A lysine on a helix near the start of the target chain offers a binder both a positive charge and a long hydrocarbon stem. The target is a DUF2284 domain-containing protein from Methanobrevibacter, and the binder is a nanobody. All structures and outcomes here are unverified predictions from a model, not measurements.

Target sequence: MRDLKQLKIKLSNIINEYNGINIDYIPTDSIVIEPWTRLKCQYGCPHYKKSLTCSPYPPKPSEMREIIKSYSQAILLEFHENFEIINNLVVEVENECAREGFYKAFGLGAGFCKFCKECNLEECLKPELARPSLSAVGVDIHKTIANNGYDILAYDEIEKTYLCYGLVLLD

Starting nanobody: QVQLVESGGGLVQAEGSLRLSCLVSGDLFDVATLGWYRQAPGKQREFVARIALLGTKLYADSVRGRFTISKDNSKKTLYLQMGSLQPEDTAVYYCRLIFSSEYWGQGTQVTVSS

Here is the predicted structure of the unmutated complex.
Amino acid sequence: MRDLKQLKIKLSNIINEYNGINIDYIPTDSIVIEPWTRLKCQYGCPHYKKSLTCSPYPPKPSEMREIIKSYSQAILLEFHENFEIINNLVVEVENECAREGFYKAFGLGAGFCKFCKECNLEECLKPELARPSLSAVGVDIHKTIANNGYDILAYDEIEKTYLCYGLVLLD
Amino acid sequence: QVQLVESGGGLVQAEGSLRLSCLVSGDLFDVATLGWYRQAPGKQREFVARIALLGTKLYADSVRGRFTISKDNSKKTLYLQMGSLQPEDTAVYYCRLIFSSEYWGQGTQVTVSS
Repeated sequence: MRDLKQLKIKLSNIINEYNGINIDYIPTDSIVIEPWTRLKCQYGCPHYKKSLTCSPYPPKPSEMREIIKSYSQAILLEFHENFEIINNLVVEVENECAREGFYKAFGLGAGFCKFCKECNLEECLKPELARPSLSAVGVDIHKTIANNGYDILAYDEIEKTYLCYGLVLLD
Repeated sequence: QVQLVESGGGLVQAEGSLRLSCLVSGDLFDVATLGWYRQAPGKQREFVARIALLGTKLYADSVRGRFTISKDNSKKTLYLQMGSLQPEDTAVYYCRLIFSSEYWGQGTQVTVSS
């Protein structure tokens, strides 16, 4: 039996190294998947078609809805905005979950992949590190955090930054 | 079994202060996300403040600068120090604990008179 209390303690220590704020376990049925998020990828992101973690390459929203059915809970990661470390944070949390026996754990990044200087669109050179962006797979993060009692416009006045969120599908 | 019991509510004049307490029984206090919410008559329950395991404190815009959340791990108690109270702060205040599931207290009434 995996100990969720022990896991949260270990994960909290990991996210602290990445400007982390909080970790919560959320039911996967609280995760909102909508296709409109891909409009922002195609017409609002300079990384569209330039990274295998961005639209159109990851699972599309309809496929992601089916994938999520294999899970019952996920980890909601809350952290101060830092585009340079977001993908590292998600992978580190996923790896710790796997070490604790959560063999289906899989992270969803908040932004585009930064592990290669130029992405090889024919075949990912670092598949163990690359993780799909939330918008590319259809996650409406604002509705998802609202479903779990979080304020969508939270701002940390002491740190002078907005909050960002990531997800790790757990089991 | 986790239970949350709020205390410290009451009637107070505008610009006054109150300190709410939430005593948590069970074994989740040290690992959970803890917070305060409130519900005024006829309104939806709204976020007031929360404190993460690592100590970061977050506040709703309407209370920032006036309210302070804190906790005492040895007493398993969550606090909300409320200052500069206004009639708009009148509500039932609820303690919330989140760990995989969410748990709520029964609430304590705060009434701020003009």

Numbering runs sequentially along each chain, with no antibody scheme. Every swap is in the binder and is made on the best design so far.

## Mutant 1

Problem: Binder Arg50 (CDR2) forms a salt bridge with target Glu78 and rests on Tyr150. Binder Leu58 (CDR2) touches target Asp156 and Leu163, while Phe99 (CDR3) lies against target Leu4, Lys5, Lys8 and Tyr25. Is R50K + L58Y + F99Y predicted to bind more tightly than the starting design?

Solution: No; predicted binding is far weaker. No reliable binding arrangement emerges, so these conservative swaps cannot be judged separately.

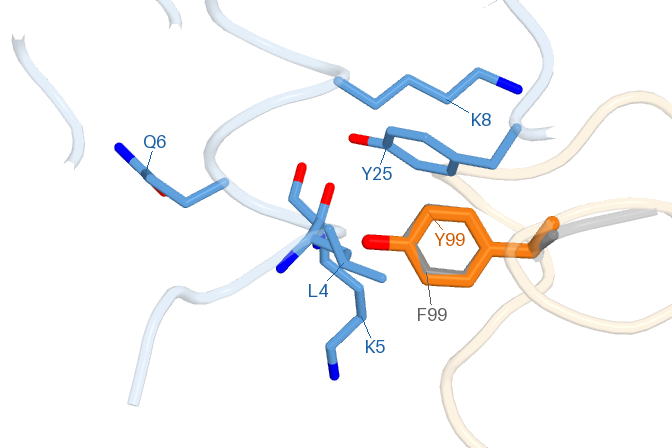
F99Y is laid onto the earlier pose, with the old side chain gray, the new one orange, and target Leu4, Lys5, Lys8 and Tyr25 blue. Only one of the repeated predictions is pictured each time, with dashes for its possible hydrogen bonds; the text goes by what most predictions agree on, which may be fewer bonds.

## Mutant 2

Problem: Binder Ala52 (CDR2) sits against target Ile21 and Asn22, and binder Arg96 (CDR3) against target Gly149. Is a gain, loss or no change expected from A52G + R96T?

Solution: A large predicted gain, and both swaps are kept. Gly52 only grazes Asn22, and Thr96 has no lasting contact. Binder Asp27 adds a backbone hydrogen bond to target Lys5, though binder Arg64 nears the similarly charged target Lys160. Less bulk may let the surfaces settle together, but the contacts do not clearly explain the gain.

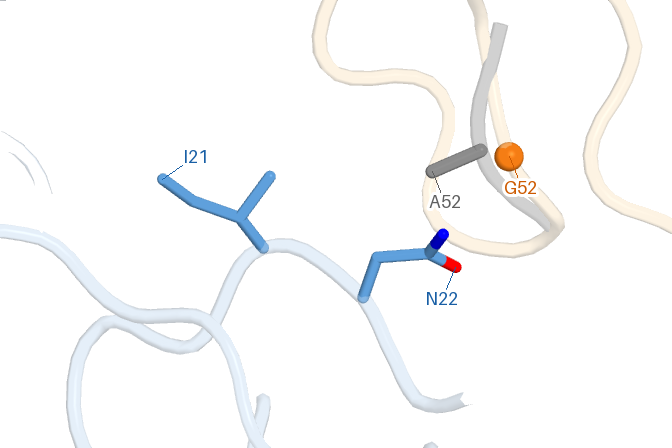
A52G is shown beside target Ile21 and Asn22.

## Mutant 3

Problem: Binder Leu54 (CDR2) nestles against Ser12, Ile15 and Asn16 of the target helix, and binder Phe99 retains its starting partners. Is L54R + F99Y a predicted upgrade over the best design so far?

Solution: No, it's a steep predicted downgrade, with no dependable pose. Both swaps add polarity where hydrophobic side chains were packed, which may be costly.

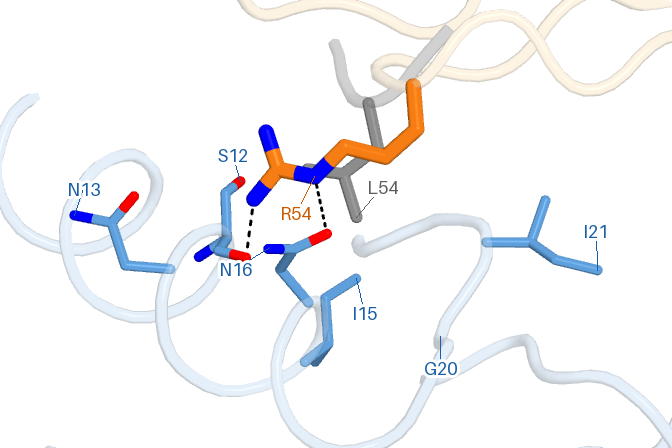
L54R is shown near target Ser12, Ile15, Asn16 and Ile21.

## Mutant 4

Problem: Binder Arg50 pairs with target Glu78, while binder Lys57 (CDR2) just brushes target Tyr155 and Asp156. Is modelled binding better after R50Y + K57A, or not?

Solution: Not. It's modelled as much worse, and the binder's placement is uncertain. Tyrosine cannot form the salt bridge, but charge may not be everything, since the Lys50 mutant also fared poorly.

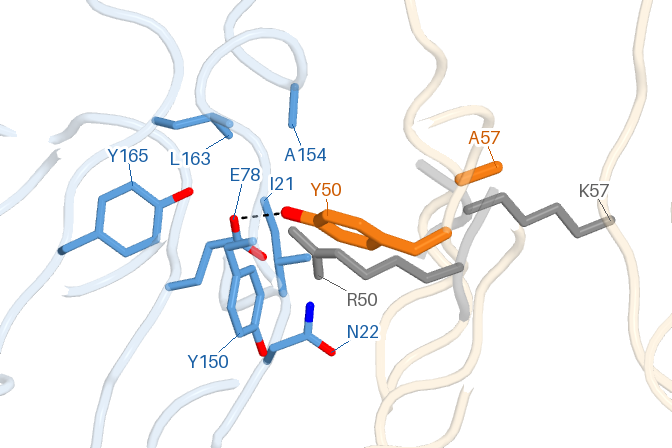
R50Y + K57A is shown with target Glu78, Tyr150 and their neighbors.

## Mutant 5

Problem: Binder Asp27 (CDR1) holds target Lys5 through a salt bridge and a backbone hydrogen bond, and binder Leu58 leans on target Asp156. Should D27S + L58Q bind more tightly than the best design so far?

Solution: No; binding is predicted to be far weaker, without a trustworthy pose. Either the missing charge or the loss of leucine's packing could contribute.

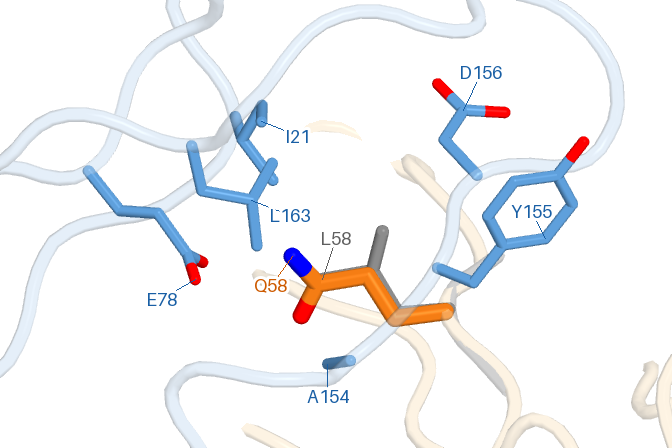
L58Q is laid onto the earlier pose near target Asp156 and Leu163.

## Mutant 6

Problem: Beyond the Asp27 salt bridge, binder Val31 (CDR1) contacts target Lys5 and Ile9, with a backbone hydrogen bond to Lys8. Binder Tyr59 (CDR2) bonds backbone to backbone with target Tyr155 and touches Glu157. Do you expect a gain, loss or no change from D27S + V31Q + Y59E?

Solution: A large predicted loss, and the model cannot place the binder with confidence. Glutamine may crowd the helix, and glutamate may repel target Glu157.

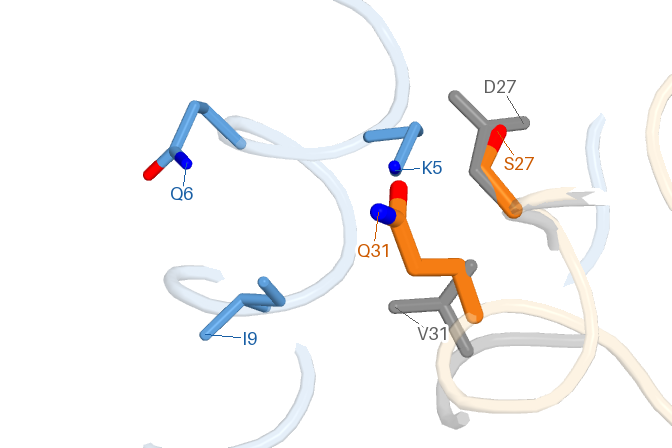
V31Q + D27S is laid onto the earlier pose near target Lys5, Gln6 and Ile9.

## Mutant 7

Problem: Binder Asp27 still meets target Lys5, and binder Leu58 meets target Asp156. Is D27E + L58R an upgrade for predicted binding?

Solution: No, it's a major predicted downgrade. The binder shifts: Arg58 reaches target Glu78, Gly149 and Tyr150, while Glu27 finds no stable partner. Binder Phe47 leaves target Ala154, and binder Tyr59 and Arg64 leave target Tyr155. A new salt bridge to Glu78 apparently cannot repay those losses.

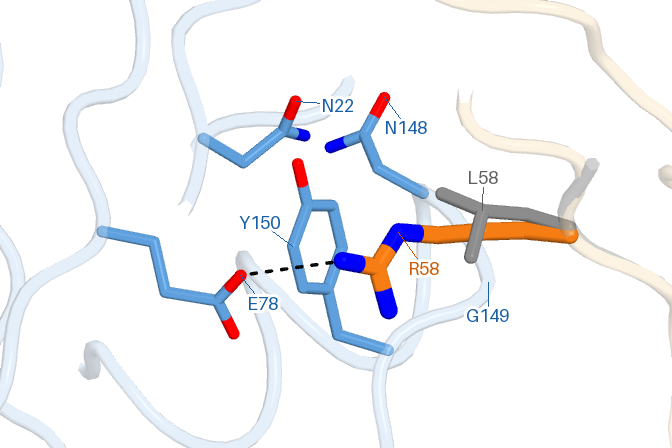
L58R is shown near target Glu78, Gly149 and Tyr150, with the old binder laid onto the new pose.

## Mutant 8

Problem: Binder Ala32 (CDR1) skims target Lys8, binder Arg50 pairs with target Glu78, and binder Leu54 lies along the helix. Is computed binding better after A32S + R50I + L54I, or not?

Solution: Not. It's computed to be far worse, with no convincing pose. Losing Arg50 is again a suspect, although isoleucine's different branching at 54 could also matter.

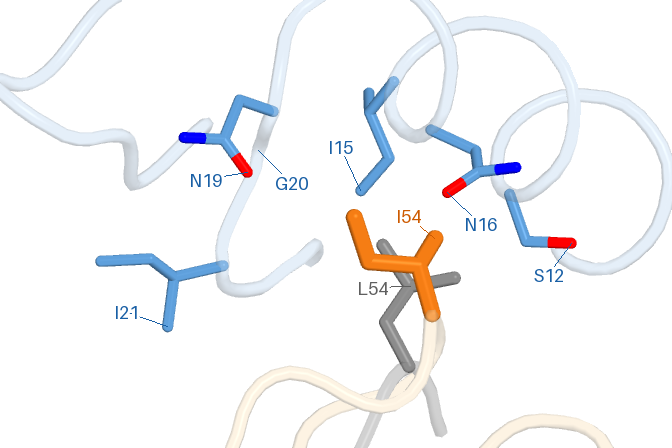
L54I is shown beside target Ser12, Ile15 and Asn16.

## Mutant 9

Problem: In the binder's CDR2, Leu53 lightly touches target Ile9, Ser12 and Asn22, Leu54 sits on the helix, and Lys57 grazes target Tyr155 and Asp156. Is L53V + L54V + K57P predicted to bind more tightly?

Solution: No; predicted binding is much weaker. Both valines meet target Ser12, Val54 adds target Ile21, and binder Arg64 gains a salt bridge with target Asp156. Yet Pro57 has no steady partner, binder Leu58 and Phe47 lose their packing, and Asp27 loses its backbone bond. Proline may distort the backbone.

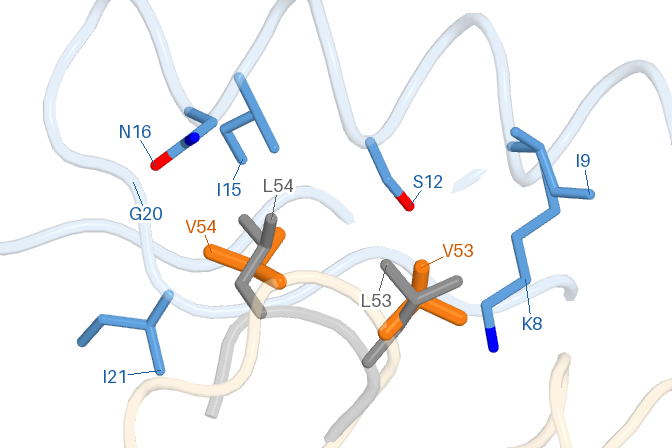
L54V + L53V is shown with target Ser12, Ile15, Asn16 and Ile21.

## Mutant 10

Problem: Binder Leu53 has only its light contacts, and binder Ser100 (CDR3) skims target Leu4 and Tyr25. Is a gain, loss or no change predicted from L53S + S100I?

Solution: A large predicted loss. Ile100 now packs against both residues, and Ser53 remains marginal. However, the binder loses the backbone bonds at Asp27 and Tyr59, along with Phe47's contact. Better local packing seems to come at the expense of the overall fit.

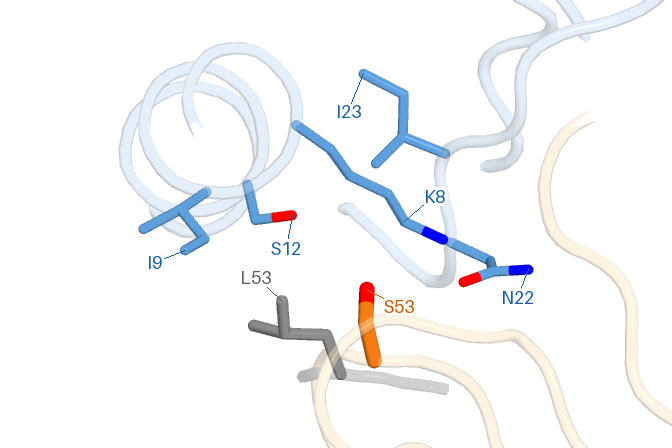
L53S is shown near target Lys8, Ser12 and Asn22.

## Mutant 11

Problem: Binder Asp27 pairs with target Lys5. In CDR3, binder Ser100 brushes target Leu4 and Tyr25, and binder Glu102 brushes target Asn148 and Gly149. Is D27R + S100D + E102Q a predicted upgrade?

Solution: Yes, it's a predicted upgrade, and all three swaps carry forward. Arg27 keeps the backbone bond despite facing a like charge, while Asp100 and Gln102 stay peripheral. Binder Leu53 gains target Lys8, binder Ile98 gains target Asp24 and Gly149, and binder Arg64 no longer crowds target Lys160. These indirect changes may outweigh the lost salt bridge, which is evidently dispensable here.

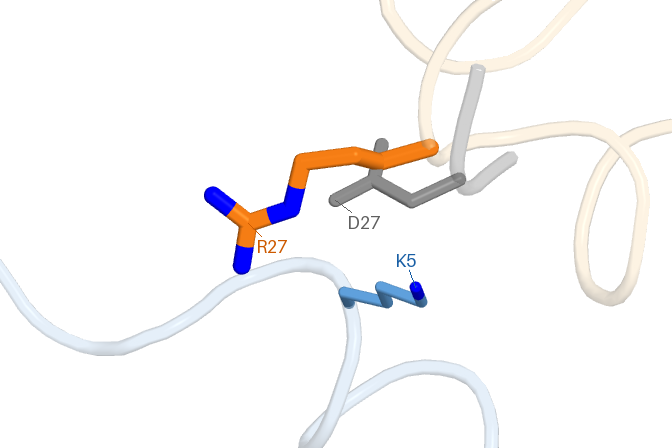
D27R is shown beside target Lys5.

## Mutant 12

Problem: Binder Arg27 faces target Lys5, binder Thr96 lacks a partner, and binder Ile98 (CDR3) rests on target Asp24 and Gly149. Is modelled binding better after R27D + T96R + I98Q, or not?

Solution: Better, yes, in the model, and this becomes the best design so far. Asp27 restores the salt bridge, and Arg96 hydrogen-bonds to the backbone of target Asn148. Gln98 still touches Asp24 and adds a bond to the backbone of target Tyr25. Polar side chains plausibly suit these exposed backbone groups, though no swap earns sole credit. Arg96's return suggests that removing it was not essential to Mutant 2's gain.

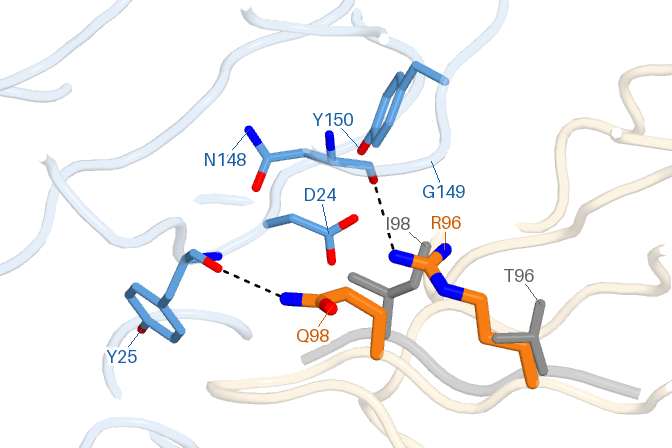
I98Q + T96R is shown with target Asp24, Tyr25, Asn148 and Gly149.

## Mutant 13

Problem: Binder Thr33 (CDR1) hydrogen-bonds to target Asn22 and Asp24, and binder Tyr59 engages target Tyr155 and Glu157. Should T33I + Y59W bind more tightly than the best design so far?

Solution: No; predicted binding is far weaker. Ile33 touches the same residues but has no hydroxyl to bond with them. Trp59 moves to target Ile158, giving up the backbone bond, and binder Phe47 and Arg64 lose contacts. Trading hydrogen bonds for bulk probably hurts.

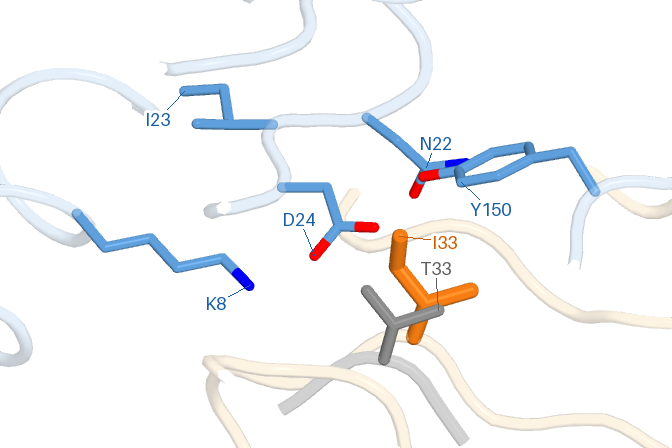
T33I is shown near target Asn22 and Asp24.

## Mutant 14

Problem: Binder Asp27 holds target Lys5, while binder Leu58 and Tyr59 line the target loop from Tyr155 to Glu157. Is a gain, loss or no change expected from D27W + L58Y + Y59F?

Solution: A large predicted loss. Trp27 merely rests on Lys5, which binder Leu28 no longer touches. Tyr58 meets target Leu163, Phe59 has no persistent contact, and binder Phe47 and Arg64 lose their packing. The larger side chain at 58 may push the loop away.

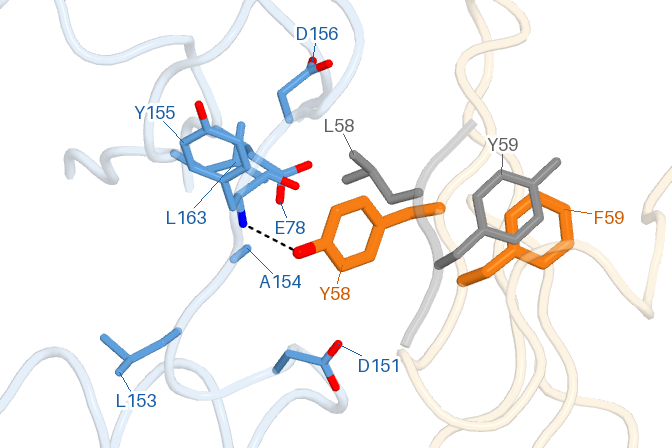
L58Y + Y59F is shown with target Tyr155, Asp156 and Leu163.

## Mutant 15

Problem: Binder Asp27 and Leu54 engage the target helix, and binder Arg96 bonds to target Asn148. Is D27T + L54Y + R96Y a predicted upgrade?

Solution: No, it's a sharp predicted downgrade. Thr27 still hydrogen-bonds to target Lys5, but Tyr96 only skims target Gly149. Tyr54 keeps target Ser12 and bonds to Asn13, abandoning Ile15 and Asn16. Since improved designs have lacked Asp27 or Arg96, position 54 is a reasonable suspect.

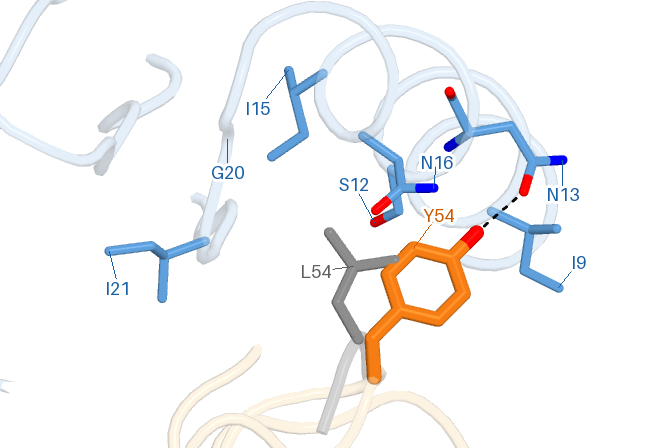
L54Y is shown near target Ser12, Asn13, Ile15 and Asn16.

## What the predictions favor

The best design overall is Mutant 12, which differs from the start by A52G + I98Q + S100D + E102Q. It has a confidently modelled interface and far better predicted binding.

Final nanobody: QVQLVESGGGLVQAEGSLRLSCLVSGDLFDVATLGWYRQAPGKQREFVARIGLLGTKLYADSVRGRFTISKDNSKKTLYLQMGSLQPEDTAVYYCRLQFDSQYWGQGTQVTVSS

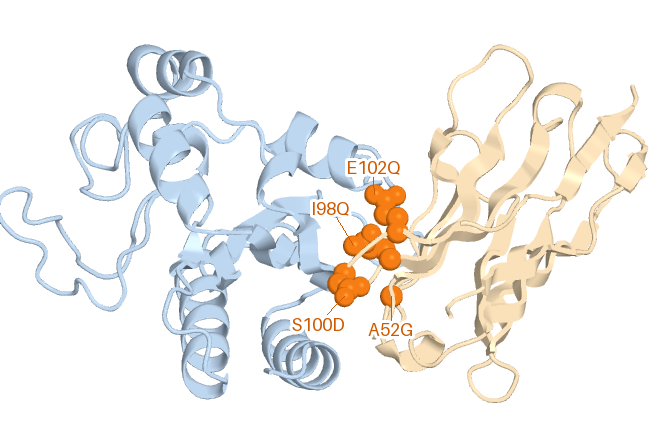
The final complex shows the target pale blue, the binder pale orange, and side chains that differ from the start as orange spheres.

Along the target helix, the predictions favor hydrophobic binder residues: Leu28, Val31, Leu53, Leu54 and Phe99. Binder Asp27 complements target Lys5, although its backbone bond may matter more than its charge.

Across the target's strands, they favor a tiny binder residue at 52, Thr33's hydroxyl for target Asn22 and Asp24, Arg50 for target Glu78, and Gln98 for target Tyr25's backbone. Binder Tyr37 and Arg96 supply hydrogen bonds to the backbone of target Gly149 and Asn148. Binder Phe47, Leu58, Tyr59 and Arg64 hold the target loop from Ala154 to Glu157.

The predictions discourage replacing binder Arg50, Leu54, Leu58 or Tyr59, although every such swap came with others. Above all, they disfavor gaining one local contact at the cost of the backbone bonds and packing that hold both ends of the interface.